# Shaping a helical minibinder against chloramphenicol phosphotransferase

A phenylalanine was the most distinctive residue of the site examined here, an aromatic ring in a loop otherwise rich in charged side chains. The target was chloramphenicol phosphotransferase from Pseudomonadota, and the binder was a three-helix protein of 70 residues. All structures and outcomes below reflect how a predictive model saw the interface, and none was measured in a laboratory.

Target sequence: MIRKGRIIHLNGVGSAGKSSIAKALQQIAAGPWLHVQMDTFLEMLPLAWQDHPEAFAYETIMEEGKPSVRITGGPVGERLMQGMRDAIVALAAAGNDLIIDDVMIDQETKDAYAKALAGFEILRVGIHAPLELLEERERRRADRFPGTSRWQFGQVHRNMRYDLELDTSRMTAMECAEAIQRQFGL

Starting binder: DELDELERLLAEAEALVAGDEEFREWLAEIFEKFDQGRADPDEEYRRRAYRKLLMIVRHLRREYEKALRR

Here is the predicted structure of the unmutated complex.
Amino acid sequence: MIRKGRIIHLNGVGSAGKSSIAKALQQIAAGPWLHVQMDTFLEMLPLAWQDHPEAFAYETIMEEGKPSVRITGGPVGERLMQGMRDAIVALAAAGNDLIIDDVMIDQETKDAYAKALAGFEILRVGIHAPLELLEERERRRADRFPGTSRWQFGQVHRNMRYDLELDTSRMTAMECAEAIQRQFGL
Amino acid sequence: DELDELERLLAEAEALVAGDEEFREWLAEIFEKFDQGRADPDEEYRRRAYRKLLMIVRHLRREYEKALRR
Repeated sequence: MIRKGRIIHLNGVGSAGKSSIAKALQQIAAGPWLHVQMDTFLEMLPLAWQDHPEAFAYETIMEEGKPSVRITGGPVGERLMQGMRDAIVALAAAGNDLIIDDVMIDQETKDAYAKALAGFEILRVGIHAPLELLEERERRRADRFPGTSRWQFGQVHRNMRYDLELDTSRMTAMECAEAIQRQFGL
Repeated sequence: DELDELERLLAEAEALVAGDEEFREWLAEIFEKFDQGRADPDEEYRRRAYRKLLMIVRHLRREYEKALRR
């Protein structure tokens, strides 16, 4: 009989520091925790489809001279994201402990996760940072789309109930991981 | 290859937006990201950066074309 895996669900803006926290968690945990990143699934798409009306449509809105990029899902993108959630459930049901590294930009996604993960032991963690810091971090990465932090900042934490909320402007990745360990018992 | 294509698209975009200050400033930021990515010793990061930058430049061109129709 395989025991269900435990889940740490990290939610925050793409530049908030979630990947660094996940790596720190993997370092301090006694057993193997799998780092499941939404970005890994997005990058499965051919490049021509990653900004595409049927998959993920990017729209730049200039606000006070700063780009804010809204991303909306089409049928291909929605199918991919549902496949990701199904894979997460399968991994956890097989007994894998998971760190989910995600950016939940709309209510449908948040509701889908709540439903899919209802049968698992889960710690929901909100990862925060001030907008200016998020935008600075985004600018420093050549592999990040300008303006996504500004749009995500207004969306990702809306209507969320977290077990733990952490601020990466005040805490290192290791300090965040230690706080999660104390709350969840790694 | 992706680097050759990116260099071509950047040059085309620079010519395309030459008369528009806002789009020139946006493109300048993309050039800064390109320089940062190219200078990084991590080959995997450079490849991700080039792929993302191709997407970003194509997006800027689409937004510019929309702006011209307004």

The phenylalanine, F145, lay in the target loop running from R141 to P146. The site also took in a helical region around E43 and L47, the nearby D51, and a strand carrying Y58 to T60. Each round altered the current lead, the best design up to that point, and was judged against it. All changes refer to binder positions.

## The third helix and the rim of the site

Round 1 introduced R48E/H59R in helix 3. R48 had formed a salt bridge with target D143 while lying near the like-charged R141, and H59 had hydrogen-bonded to target D51 and T60 and rested on Y58, E59 and F145. The variant was predicted to bind far less tightly than the current lead. No reliable pose emerged. Glutamate may have repelled D143, or arginine may have been too long for the histidine's niche.

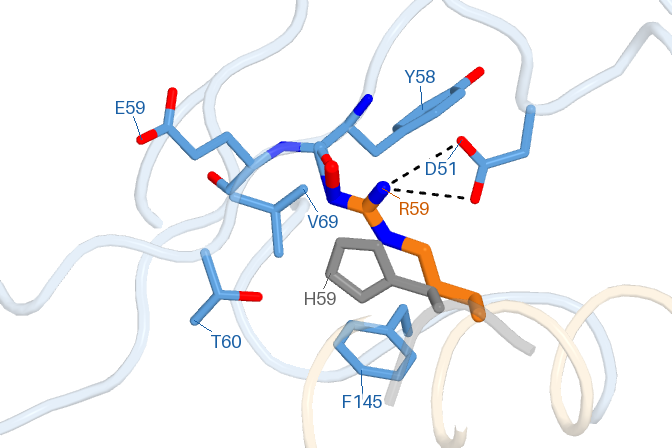
H59R near target D51, Y58, T60 and F145, with the old side chain gray, the new one orange and target residues blue. Throughout, dashed lines are the polar contacts of just the one model drawn; the text follows the consensus of the predictions, so the two can differ.

Round 2 made K33A/Q36E in helix 2. K33 had donated hydrogen bonds to the target backbone at E138, R141 and R144 and touched A142 and P146, whereas Q36 had only grazed R139 to A142. The pair pushed predicted binding downward. A33 scarcely reached the loop and E36 made no lasting contact, although binder W26 gained target P67. Backbone carbonyls need hydrogen-bond donors, which neither new side chain offered.

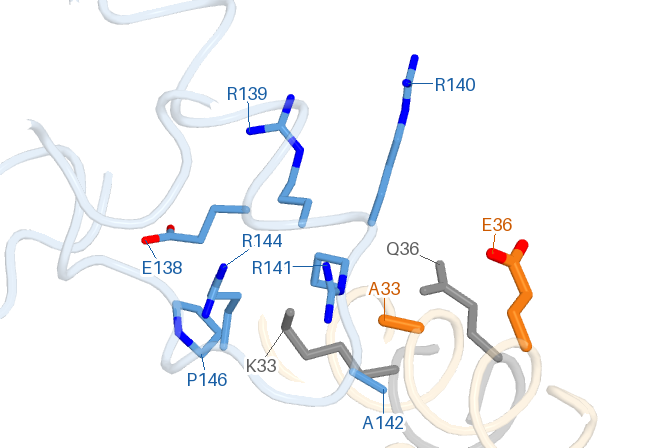
K33A/Q36E beside target E138 to A142, R144 and P146.

Round 3 combined E29R in helix 2 with A49K/M55H/E63Y in helix 3. On the target, E29 had brushed R139 and P146, A49 had touched A142, M55 had lain against Q50, D51, Y58 and F145, and E63 had met T60. The variant was dropped, with much poorer predicted binding. It could not be placed with confidence. Losing a flexible, nonpolar methionine beside aromatic rings was one plausible cause among several.

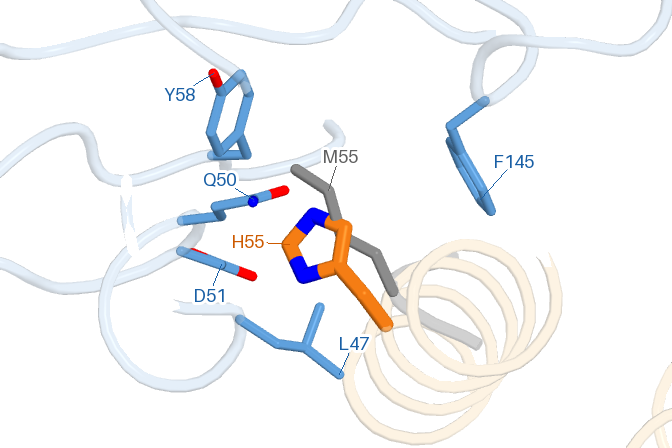
M55H among target L47, Q50, D51, Y58 and F145.

Round 4 tested E22A/E29R/K52H/E63M. E22 in helix 2 had touched target M62, K52 in helix 3 had run along target D143 to F145, and E29 and E63 had made the contacts just described. In the modelled complex, binding was far less favorable. The pose was again uncertain. Removing glutamates may have left the binder too positive for an arginine-rich loop, but no single cause could be identified.

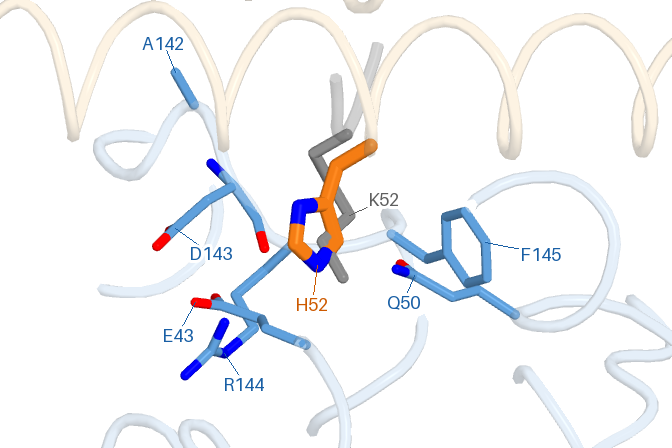
K52H near target A142 to F145, E43 and Q50.

## The first helix and the face of the loop

Round 5 made one change per helix, E2Y/G37A/I56Q. E2 had lacked a stable contact, G37 had skimmed target A142, and I56 had rested on target F145 and P146. This variant was predicted to bind more tightly and became the current lead. Y2 hydrogen-bonded to target E43 and lay on L47, while Q56 kept the isoleucine's contacts and bonded to the R144 backbone. A37 still only skimmed A142. Binder E5 reached target L47, and binder R47 paired with target E43. Meanwhile binder W26 left T60, and K33 traded its bonds to E138 and R141 for one to R139. Recruiting helix 1 probably helped, though the changes were not separated.

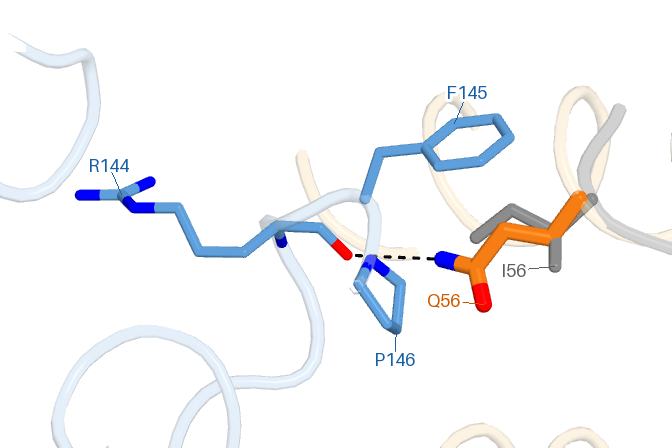
I56Q beside target R144, F145 and P146.

Round 6 applied Y45H/R48D in helix 3. Y45 had lain against target R141 and D143 and hydrogen-bonded to the A142 backbone, and R48 had paired with D143. Predicted binding fell sharply. No dependable pose was found. As in round 1, an acid had replaced the partner of D143, and the shorter histidine may also have missed the tyrosine's hydrogen bond.

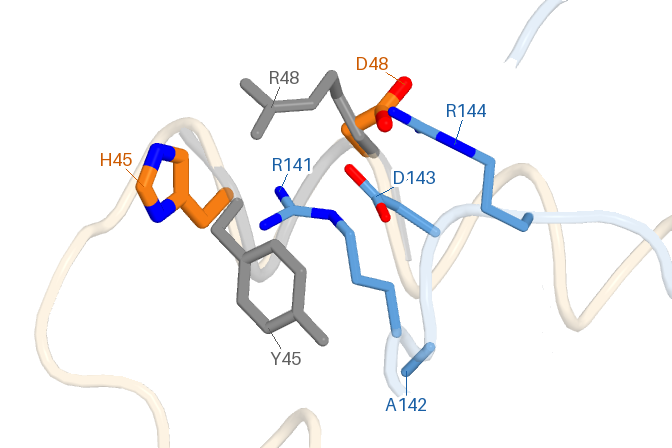
Y45H/R48D laid onto the earlier design's pose, near target R141 to R144.

Round 7 tried A49F/R62A, also in helix 3. A49 had sat against target A142 and D143, and R62 had formed a salt bridge with target D51. The variant was set aside, as its computed binding was much weaker. Its placement was unresolved, but a bulky ring could have crowded the loop, and alanine could not have maintained the salt bridge.

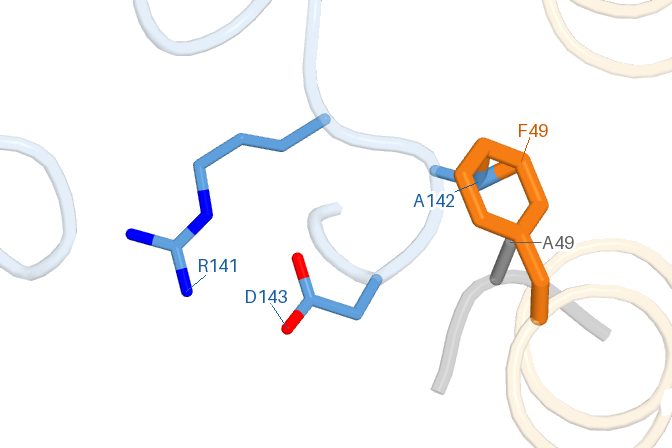
A49F beside target R141, A142 and D143.

Round 8 made Y45K/Q56Y, replacing the residues that bonded to the target backbone at A142 and R144, respectively. In simulation, the variant bound far less favorably. K45 had no persistent contact, and Y56 touched F145 and P146 without the hydrogen bond. Several contacts gained in round 5, including Y2's bond to target E43, disappeared, while W26 and K33 recovered earlier ones. The binder seemed to have shifted, perhaps for want of the tyrosine at 45.

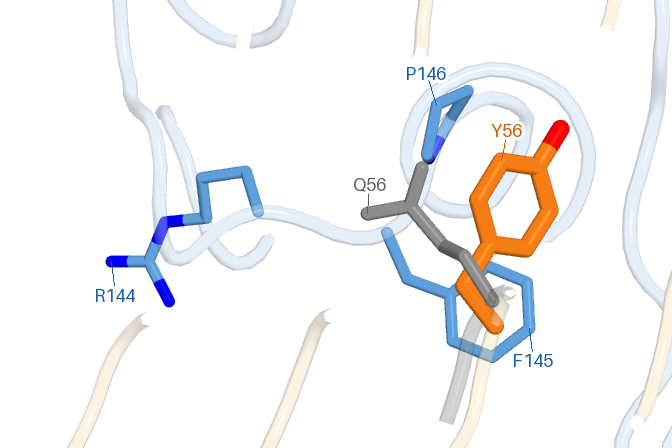
Q56Y against target R144, F145 and P146.

Round 9 introduced Y2F/R51K/K52R. Y2 had engaged target E43 and L47, binder R51 in helix 3 had touched E43 and hydrogen-bonded to Q50, and K52 had lain along target D143 and R144. Predicted binding was far weaker than for the current lead. F2 kept L47 but had no hydroxyl for E43. K51 paired with E43 and touched L47, and R52 paired with target D39 while retaining D143. The new salt bridges apparently did not repay the lost hydrogen bonds and the loss of binder E5's contact with L47.

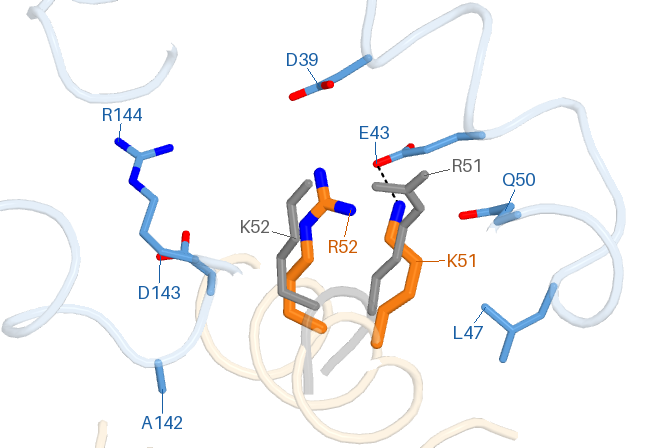
R51K/K52R near target D39, E43, L47, Q50 and D143.

Round 10 made Y45F/L53I/R62K in helix 3. Y45 had bonded to the target's A142 backbone, L53 had barely reached A142, and R62 had paired with target D51. These conservative changes drove predicted binding steeply down. F45 touched A142 and D143 without a hydrogen bond, I53 remained marginal, and K62 kept the salt bridge and added a bond to the target's Y58 backbone. Among other shifts, Y2 lost its bond to E43. The missing hydroxyl at 45 was a likely, though unisolated, cause.

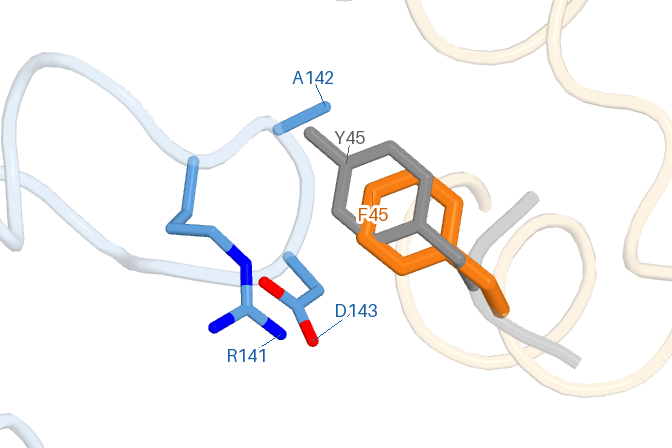
Y45F beside target R141, A142 and D143.

## The middle of the third helix and its neighbors

Round 11 tested A49M/M55R/R58Q. A49 had adjoined target A142 and D143, M55 had rested on target Y58 and F145, and binder R58 had lain on target L47 and bonded to its backbone. The variant was discarded, with far poorer predicted binding. No credible pose remained. As in rounds 3 and 7, position 49 had grown, suggesting limited room, and a charge at 55 may have suited its aromatic neighbors poorly.

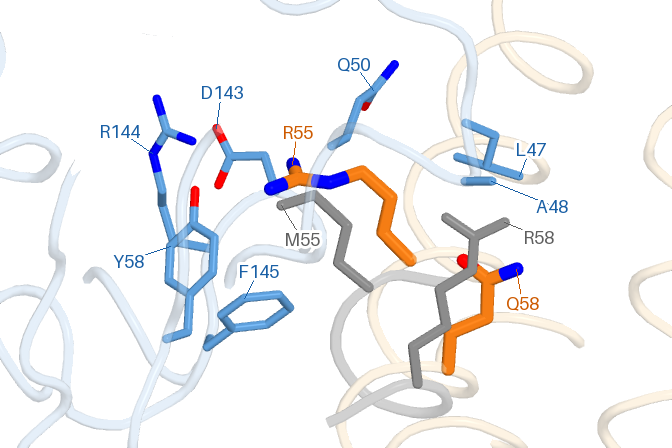
M55R/R58Q near target L47, Q50, Y58 and F145.

Round 12 made K52M/L53Q. K52 had lain along target D143 and R144, and L53 had only brushed target A142. The modelled variant bound more favorably and became the current lead. M52 extended the contact to F145, and Q53 hydrogen-bonded to the A142 backbone. Methionine plausibly offered a lysine-like reach without a charge beside R144, while glutamine supplied a donor that leucine lacked. The gain came despite losing the bonds from Y2 to E43 and from Q56 to R144, along with E5's contact with L47.

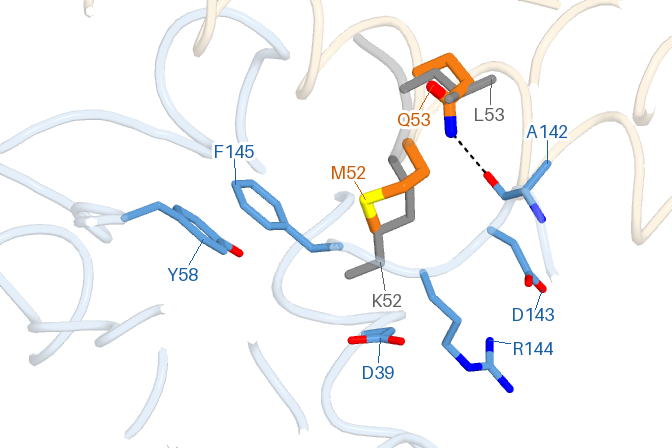
K52M/L53Q beside target A142 to F145.

Round 13 applied R51E/Q53F. Binder R51 had engaged target E43 and Q50, and Q53 had bonded to the A142 backbone. Binding was predicted to be less tight. E51 touched only target L47, and F53 had no steady partner. Binder Q36 lost backbone bonds that it had made to R140 and A142 in the current lead, and binder R47 lost its salt bridge to E43. An acid near E43 and a ring unable to bond to the loop both seemed poor matches.

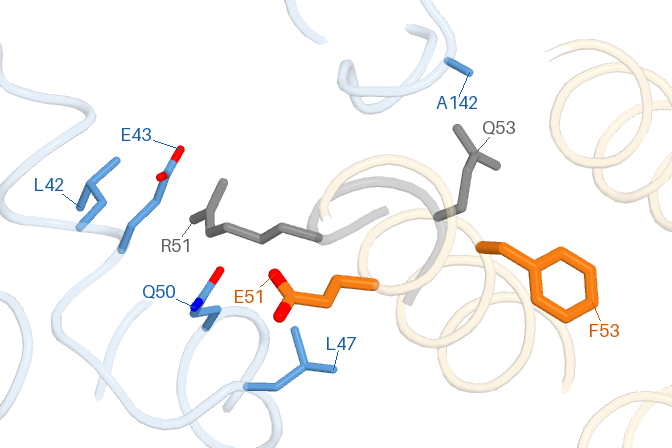
R51E/Q53F near target E43, L47, Q50 and A142.

Round 14 introduced K33Q/R58E. K33 had bonded to the target's R139 backbone and touched A142, while binder R58 now only grazed target L47 and A48. The pair sent predicted binding far lower. Q33 kept A142 and bonded to the R144 backbone instead, E58 made no stable contact, and Q56 regained its bond to R144. These contacts did not explain so large a fall, though repulsion between binder E58 and target D51 was possible.

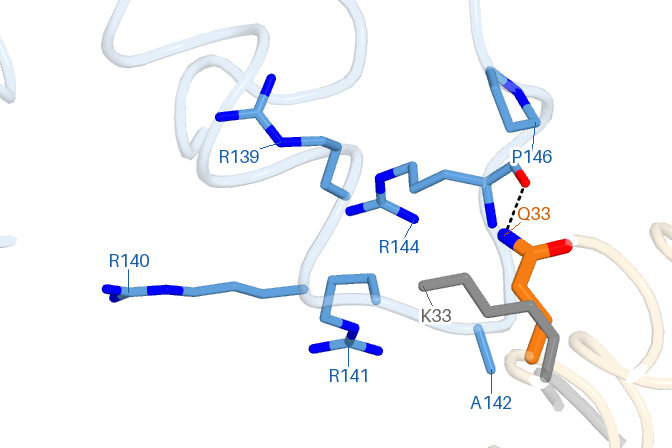
K33Q beside target R139 to A142, R144 and P146.

Round 15 made A49S/L54I/Q56V/V57T in helix 3. On the target, A49 had touched A142 and D143, L54 had touched L47, and Q56 had touched F145 and P146, while V57 had no regular partner. The variant was kept as the current lead, with better predicted binding. S49 and I54 preserved the old contacts, V56 touched only F145, and T57 stayed unengaged. Y2 regained its bond to target E43, E5 returned to L47, and M55 reached D51. Small adjustments in shape may have seated the whole binder better.

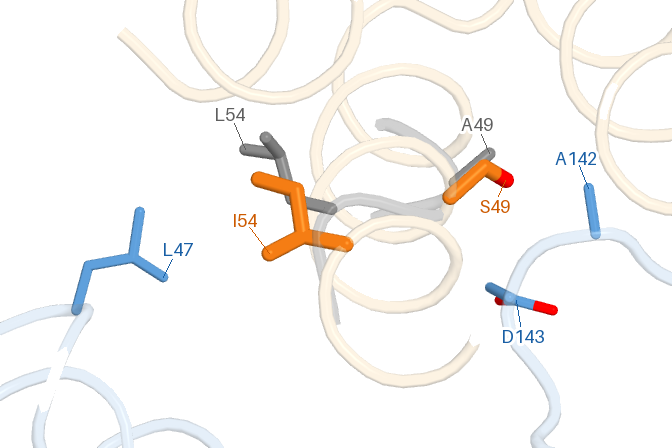
A49S/L54I beside target L47, A142 and D143.

## The flanks of the interface

Round 16 combined K33Y/Q36E/R48K/R51N. K33 and Q36 had bonded to the target backbone at R139, R140 and A142, R48 had paired with target D143, and R51 had engaged target E43 and Q50. In the predicted complex, binding was much less favorable. Y33 merely rested on R139 and R140, E36 disengaged, K48 turned to pair with E43, and N51 touched L47. Y2 and E5 lost their target contacts. New packing by binder I30, M55 and V56 apparently could not replace the polar anchors.

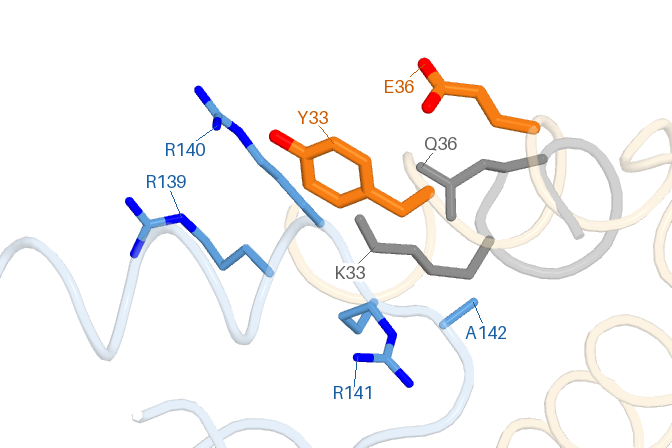
K33Y/Q36E beside target R139 to A142.

Round 17 made Y2E/S49A/M52K/V56L. Y2 had engaged target E43 and L47, S49 had touched A142 and D143, M52 had spanned D143 to F145, and V56 had met F145. The variant was predicted to bind far less tightly. A49 and K52 kept the same partners and L56 added P146, but E2 and E5 were detached, and binder R51 left E43 and Q50 for L47. Since the loop contacts survived, losing the hold around E43 was a reasonable explanation.

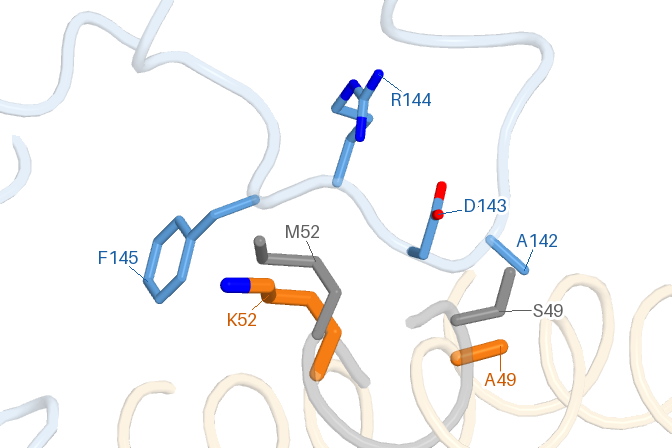
S49A/M52K beside target A142 to F145.

## What the target asks of a binder

The best design came from round 15 and carried E2Y, G37A, A49S, K52M, L53Q, L54I, I56V and V57T relative to the start. It was predicted to bind far better than the starting binder, with a confidently modelled interface.

Final binder: DYLDELERLLAEAEALVAGDEEFREWLAEIFEKFDQARADPDEEYRRRSYRMQIMVTRHLRREYEKALRR

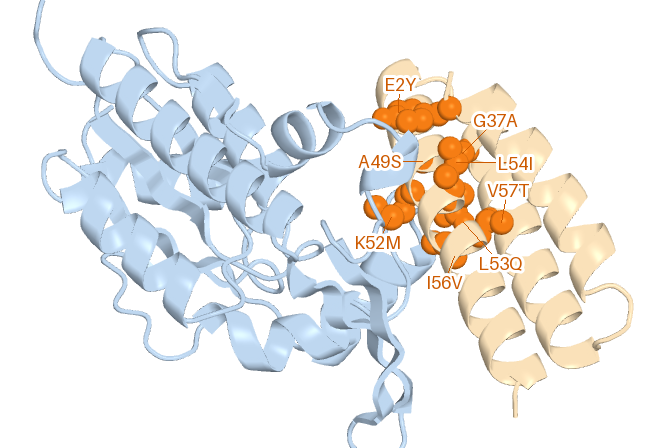
The whole final complex, with the target pale blue, the binder pale orange and side chains that differ from the start as orange spheres.

Because changes always came in groups, each positional preference remained an inference. Along the target's R139 to A142 backbone, the predictions favored hydrogen-bond donors: binder K33, Q36, Y45 and Q53. Beside A142 and D143 they favored a small residue at 49, with R48 pairing with D143. Around target F145 they favored nonpolar M52, M55 and V56, together with H59, which also bonded to target T60.

Across the site, the predictions favored a binder tyrosine at 2 spanning target E43 and L47, with I54 also covering L47. Binder arginines at 47 and 51 met target E43, and those at 58 and 62 met target D51. The predictions disfavored variants with acids at binder positions 36, 48, 51 or 58, large side chains at 49, histidine or arginine at 55, or a replacement for tyrosine at 2 or 45, even phenylalanine.